The starting design is an antibody Fv that sits mainly on a helical patch of an intestinal-like fatty acid-binding protein from Comatulida.

Starting design: VH: QVQLVESGGGVVQPGRSLRLSCAASGFTFSDAIMHWVRQAPGKGLEWVALIWYVGLEEYYSDSVKGRFTISRDNSKNTLYLQLKSLRPDDTAVYYCVGEAYEDYEIKLNHWGQGTLVTVSS VL: DIQMTQSPSSLSASIGDRVTITCRASRHIRNNLNWYQHKPGRAPKLLIYEASKLFAGVPSRFSGSGSGTDFTFTISSLQPEDFATYYCQQLDTSNPAFGGGTKVDIK

Target: MATVDLNGVWKLDRDENFDEFLSKMGVNWMKRKIINGFAKNITVTIKQSGDDFVISTKTPRDTNETKFKIGEPFKGANKMTGNSFEMKPRIEDGKLIVEPVSGTDNPTVTREIINDELVQTMNKDGVVCKRIFKRGEAQ

Backbone model:
Amino acid sequence: MATVDLNGVWKLDRDENFDEFLSKMGVNWMKRKIINGFAKNITVTIKQSGDDFVISTKTPRDTNETKFKIGEPFKGANKMTGNSFEMKPRIEDGKLIVEPVSGTDNPTVTREIINDELVQTMNKDGVVCKRIFKRGEAQ
Amino acid sequence: QVQLVESGGGVVQPGRSLRLSCAASGFTFSDAIMHWVRQAPGKGLEWVALIWYVGLEEYYSDSVKGRFTISRDNSKNTLYLQLKSLRPDDTAVYYCVGEAYEDYEIKLNHWGQGTLVTVSS
Amino acid sequence: DIQMTQSPSSLSASIGDRVTITCRASRHIRNNLNWYQHKPGRAPKLLIYEASKLFAGVPSRFSGSGSGTDFTFTISSLQPEDFATYYCQQLDTSNPAFGGGTKVDIK
Repeated sequence: MATVDLNGVWKLDRDENFDEFLSKMGVNWMKRKIINGFAKNITVTIKQSGDDFVISTKTPRDTNETKFKIGEPFKGANKMTGNSFEMKPRIEDGKLIVEPVSGTDNPTVTREIINDELVQTMNKDGVVCKRIFKRGEAQ
Repeated sequence: QVQLVESGGGVVQPGRSLRLSCAASGFTFSDAIMHWVRQAPGKGLEWVALIWYVGLEEYYSDSVKGRFTISRDNSKNTLYLQLKSLRPDDTAVYYCVGEAYEDYEIKLNHWGQGTLVTVSS
Repeated sequence: DIQMTQSPSSLSASIGDRVTITCRASRHIRNNLNWYQHKPGRAPKLLIYEASKLFAGVPSRFSGSGSGTDFTFTISSLQPEDFATYYCQQLDTSNPAFGGGTKVDIK
């Protein structure tokens, strides 16, 4: 079966259309300014063992951790919008694709490696942004 | 205990300048968005200016733009407002306000007791 | 600039009454609206943020609702210590303007 290896410590390097994406998602101006204020200090740690994933996001203010198994729905809340969600992860064409379950008001999140960078693409109703991470310290 | 203590208010003639200071303690000042808000006698609250903690971006109300300058010194936990070309309608109590967020929720929203600026002709 | 229209400008109510104050924005501000209490001789205090979220330590008799342009602030059962002027503030732009205020007098 096709596999993806996202393991590592990843540091946010740059964004594409992220501020506009947040605005379209209803994130108010003050929150967007706060988010942008710590953007360069975001680290994502991905631990992958078979079909089991642990994705930890660290900012200067907090750490958020998401655990899931490929093919199994999981629940959570988007801290930036305050929306609850139920998502279902899958692997397709070397990409980790995490999609909303029917009725969930949350973007689809796709993660892949392009040129040794972690590319996180978020898509909601055709509004798309990317967050691009460089590999951090070896663990 | 969170504290914001304003100083530097007083009576001044039109056209003159004043510098207001706000001494902060009891929280991580460098993580706070800082504002000045004023209240003229018998009037409501009016936002004056804010300054970010990152990049030190400054924003002003139209009523003070070009005349007032907000600044901060994170090493001294102090917020400043330089008031130039003062007018009688700048007469107000000036409040220092600190806002800090955790997990995108307001963790701190604290107001000082204010300092009075009186601009008399 | 966004204009914030707050009403009424003043009201009188008895202890135990339900008090309702409204705030209207001149254009859509999502949910980014705060409510403050200001007592004479004291610093203003935040009560409600993001239209409906209760700030830490604020009594549950205070509540807020609304989104977009129309917002409501409610005191479910007025207490003697609630004599104050109440302000809304929008924070959806780099010019976070206040409403004109509502003075609540205890009968």

All structures and effects here come from a structural model and are plausible predictions, untested by experiment. Numbering is sequential along each chain, and residues without a VH or VL label are the target's.

The binder's loops gather around hydrophobic W29, M30 and I34, while VH Y104 lies against K31, I35, K79 and M80. Salt bridges flank this patch, including VH E57 to K33 and VL E50 to K31.

The first variant, VH W52M/E99H with VL N32D, is predicted to bind better. VH M52 keeps the tryptophan's contact with K33 but gives up M30 and I34. VH H99 settles against M30, which the glutamate only grazed, and VL D32 keeps the hydrogen bond to N28. VH Y53 also gains I34 and F38. Histidine may suit the greasy methionine better than a carboxylate does, though no change is tested alone. This becomes the working design.

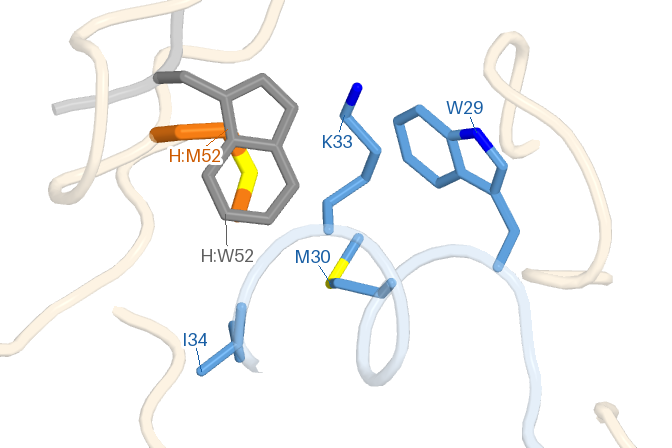
VH W52M beside W29, M30, K33 and I34, with the old side chain gray, the new orange and the target blue. Each close-up shows one of several predicted models, with close polar atoms joined by dashes; the text goes by what most predictions agree on, which may be fewer bonds.

With VH Y53D/E57M/Y59N, predicted affinity falls sharply. VH Y53 covered I34 and F38 and hydrogen-bonded to R61, while VH Y59 engaged W29 and K33; neither small polar replacement holds a contact. VH M57 reaches W29 but forfeits the K33 salt bridge. The new packing probably cannot repay two rings and a charge pair.

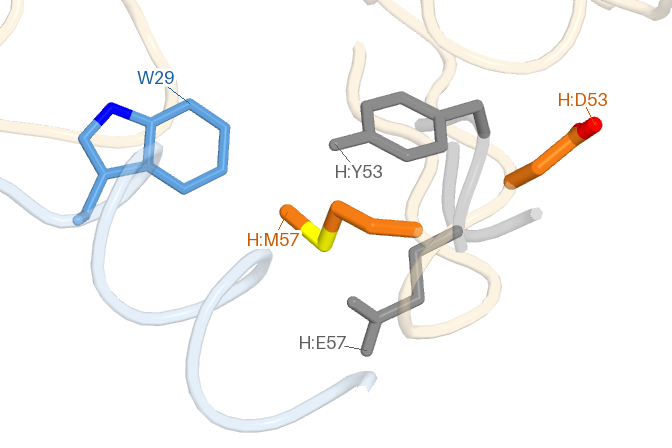
VH Y53D/E57M near W29, with the old binder laid onto the new pose.

VH A100L with VL D92F/S94P is expected to help. VL P94 rests on W29 as the serine did, VL F92 only brushes it, and VH 100 has no steady contact before or after. Nearby, VH L50 now meets W29 and the VL L91 backbone hydrogen-bonds to it, although packing on F38 is lost. Proline may steady the loop around the tryptophan. All three changes are carried into the working design.

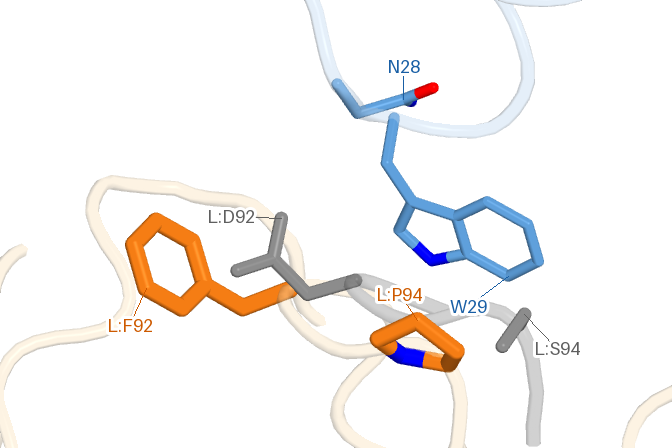
VL D92F/S94P beside N28 and W29.

VH Y101N/Y104Q with VL N32D's aspartate replaced, D32S, is expected to be a much weaker binder. VH N101 loses the tyrosine's hydrogen bond to N28 and its packing on K31 and I34. VH Q104 leaves K31 and I35 and bonds to the backbone of K79 and M80, while VL S32 loses a marginal touch on N28. The new polar bonds seem a poor substitute for rings against the helix.

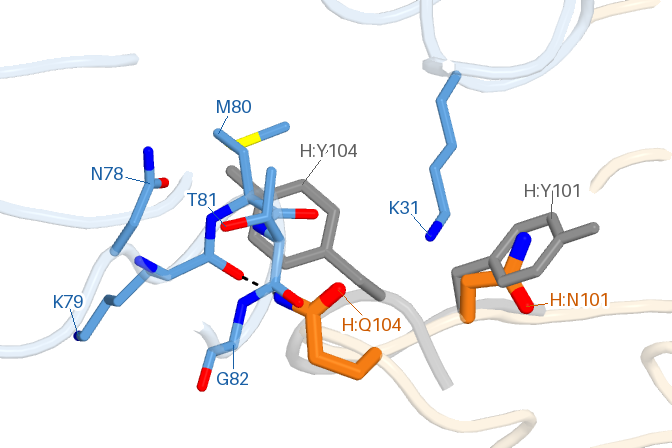
VH Y101N/Y104Q with K31, K79 and M80, the old binder laid onto the new pose.

VH I33S/L50D/Y59S is predicted to bind far worse. Before the change, VH I33 touches M30, and VH L50 and VH Y59 touch W29. The variant cannot be placed reliably, so its contacts are unknown, but stripping nonpolar cover from these two residues is a likely cause.

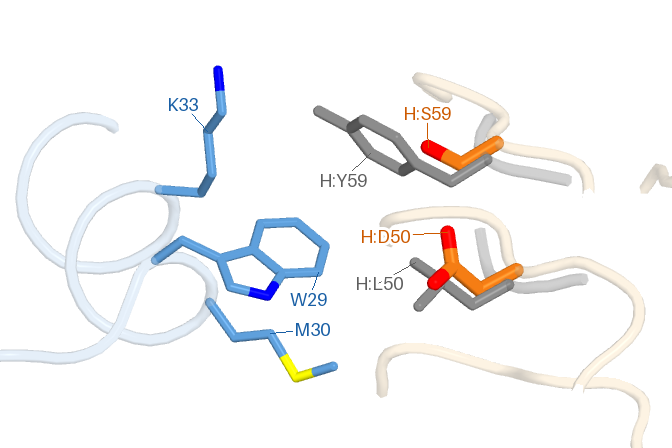
VH L50D/Y59S near W29, M30 and K33, with the variant laid onto the earlier design's pose.

Predicted affinity falls with VH D31T/L50F/D103K. VH F50 adds M30 to its W29 contact, and VH K103 replaces a like-charge approach to D62 with packing, both seemingly favorable. However, VH T31 loses a faint contact with R61, VH H99 leaves M30, and VH Y104 stops packing against K31. Disturbing these neighbors may outweigh the local gains.

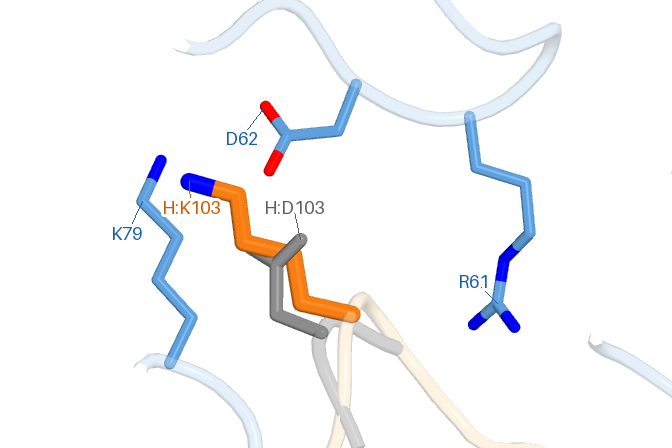
VH D103K beside R61, D62 and K79.

VH V54D/E57W/Y104L is expected to hurt. VH W57 still lies against K33 but cannot form the salt bridge. VH L104 retains most of the tyrosine's contacts but not K79, and VH D54 loses the valine's light touch on the helix. Lost charge pairing and shorter reach could both contribute.

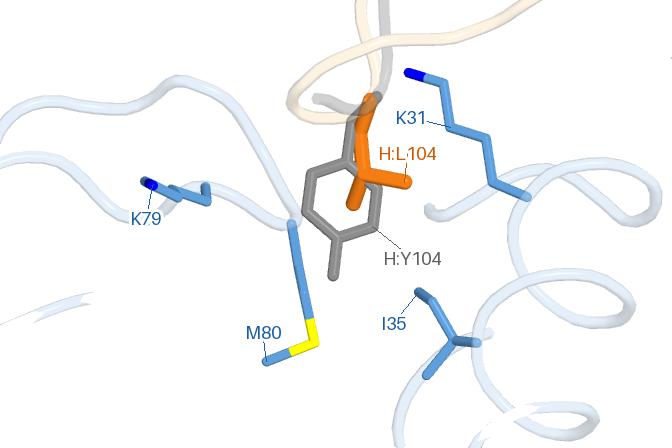
VH Y104L among K31, I35, K79 and M80.

VH L50F/Y59S with VL P94L is predicted to bind much worse. VH F50 and VL L94 both stay on W29, whereas VH S59 no longer reaches it. The missing tyrosine ring is the clearest loss, although giving up the proline's rigidity may matter too.

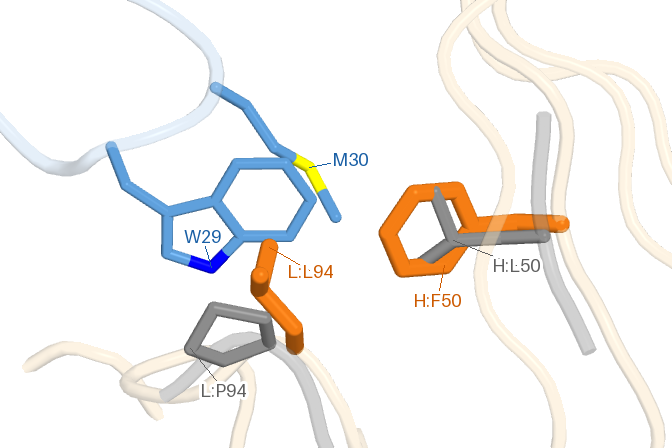
VH L50F and VL P94L near W29 and M30.

VH I33F/Y53M with VL R30W is expected to be a weaker binder. VH F33 adds I34 to its M30 contact, and VH M53 stays on I34. VL W30 escapes the like charge of R32 and lies against K24 and G26, but loses the arginine's hydrogen bond to the S23 backbone. VH E57 also loses its packing on K33. Extra hydrophobic contact apparently does not compensate.

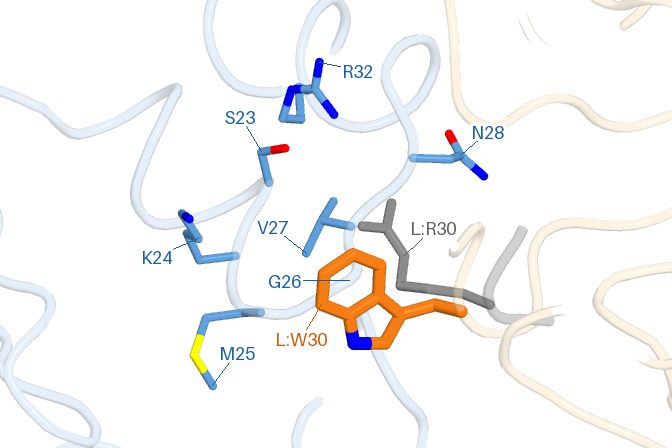
VL R30W beside S23, K24, G26 and R32.

With VH V54S/Y104D and VL P94M, predicted affinity falls. VH D104 keeps the backbone hydrogen bond to K31 and adds one to K79, but trades the tyrosine's packing for T81 and G82. VH S54 slips out of contact, and VL M94 remains on W29. A small acid is probably ill suited to covering I35 and M80.

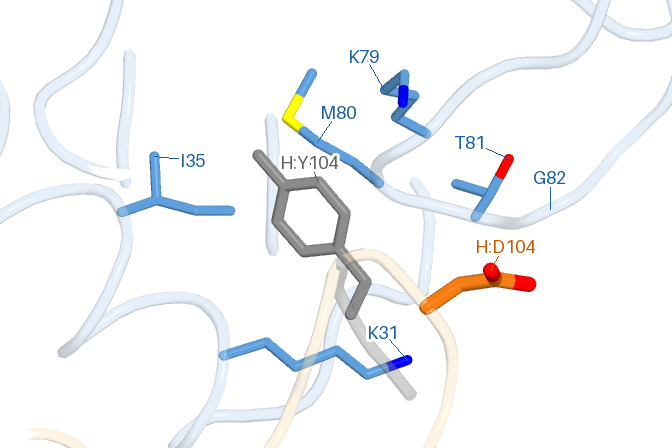
VH Y104D with K31, I35 and the stretch from K79 to G82.

VH L50F/Y53R/Y101G is expected to hurt badly. The original side chains contact W29, I34, K31 and N28, and no dependable arrangement emerges for the variant. Glycine removes both the ring and the hydroxyl of VH Y101 and may loosen the loop, while arginine brings positive charge toward an already basic surface.

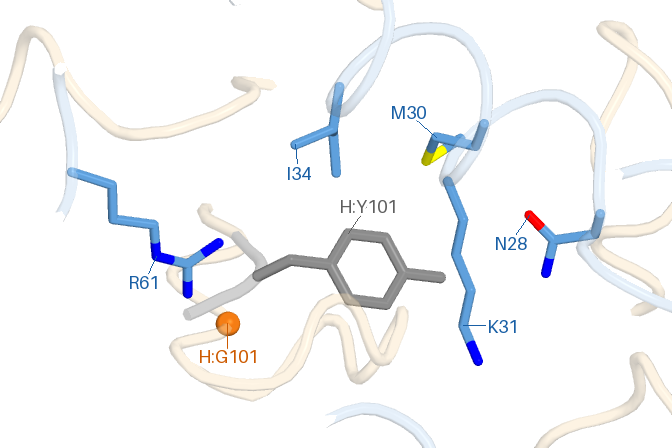
VH Y101G near N28, M30, K31 and I34.

Predicted affinity falls steeply for VH H99L/I106L with VL P94S. VH L99 only skims M30, where histidine packed, and VH Y104 loses its packing against K31. VH 106 has no steady contact either way, and VL S94 still meets W29. These modest shifts do not explain so large a drop; loop shape may be involved.

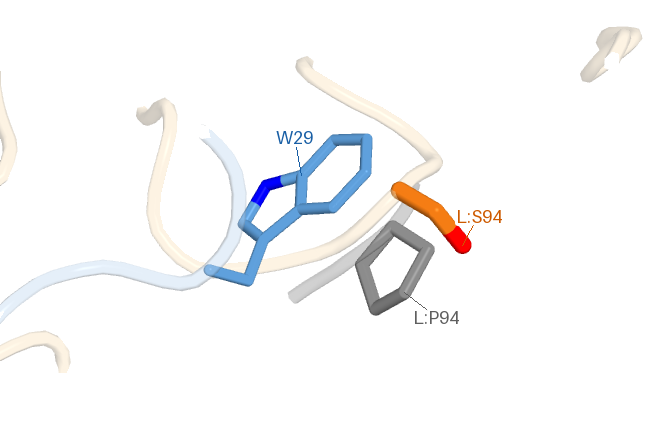
VL P94S beside W29.

VL L91V/T93V/P94Y is predicted to bind worse. The shorter VL V91 loses both M30 and the backbone hydrogen bond to W29, and VH H99 also comes off M30. VL V93 keeps its backbone bond to W29 and VL Y94 keeps the packing there, so poorer enclosure of M30 is a plausible cost.

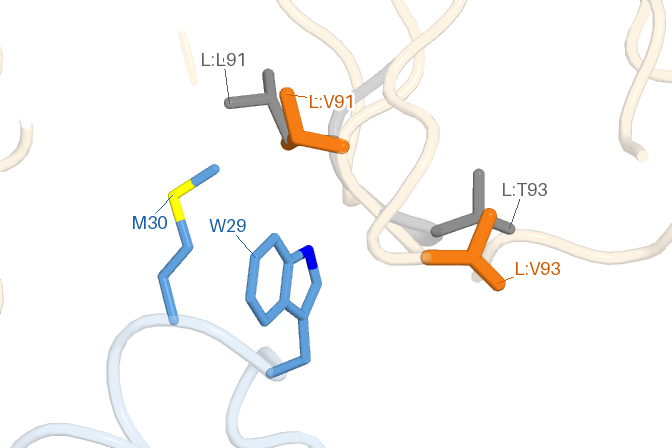
VL L91V/T93V beside W29 and M30.

VH Y104F with VL E50D/L91H leaves predicted affinity about the same. VH F104 reproduces the tyrosine's contacts, suggesting that the hydroxyl is dispensable. VL H91 retains M30 and the backbone bond to W29 and adds N28, while the shorter VL D50 loses the K31 salt bridge. Gains and losses may cancel, and the working design stays as it is.

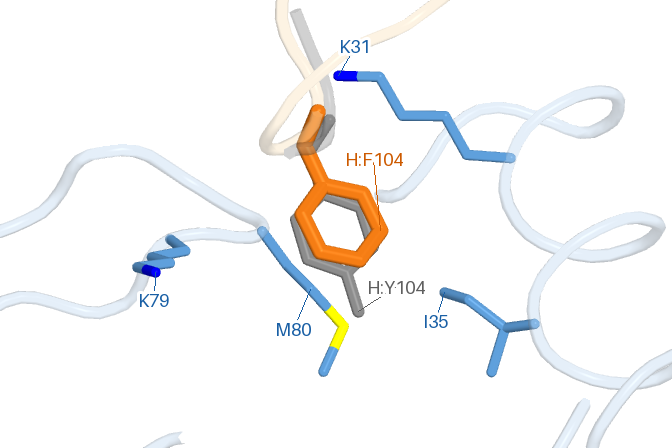
VH Y104F among K31, I35, K79 and M80.

The best design is therefore the third variant, carrying VH W52M/E99H/A100L and VL N32D/D92F/S94P. It is expected to be a far stronger binder than the start, with moderate confidence in the modelled interface.

Final design: VH: QVQLVESGGGVVQPGRSLRLSCAASGFTFSDAIMHWVRQAPGKGLEWVALIMYVGLEEYYSDSVKGRFTISRDNSKNTLYLQLKSLRPDDTAVYYCVGHLYEDYEIKLNHWGQGTLVTVSS VL: DIQMTQSPSSLSASIGDRVTITCRASRHIRNDLNWYQHKPGRAPKLLIYEASKLFAGVPSRFSGSGSGTDFTFTISSLQPEDFATYYCQQLFTPNPAFGGGTKVDIK

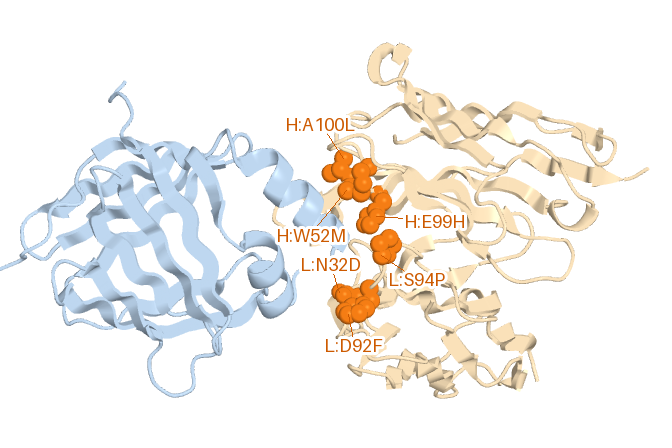
The final complex, target pale blue and binder pale orange, with side chains that differ from the start as orange spheres.

The predictions favor a binder that encloses W29 and M30 and lays rings along the neighboring helix, though grouped changes leave each position's share uncertain. Around W29, that means leucine at VH 50, methionine at VH 52, tyrosine at VH 59 and proline at VL 94, with backbone hydrogen bonds from VL 91 and VL 93. M30 is best covered by VH I33, VH H99 and a leucine or histidine at VL 91. Toward I34, I35 and M80, the preference is for tyrosines at VH 53 and VH 101 and tyrosine or phenylalanine at VH 104. At the rim, the favored designs keep VH E57 paired with K33 and VL R30 bonded to S23.

The predictions argue against replacing the interface rings with small or polar side chains. They also give no support to adding bulk simply to gain contact: every variant with phenylalanine at VH 33 or VH 50, or a larger residue at VL 94, is expected to bind worse.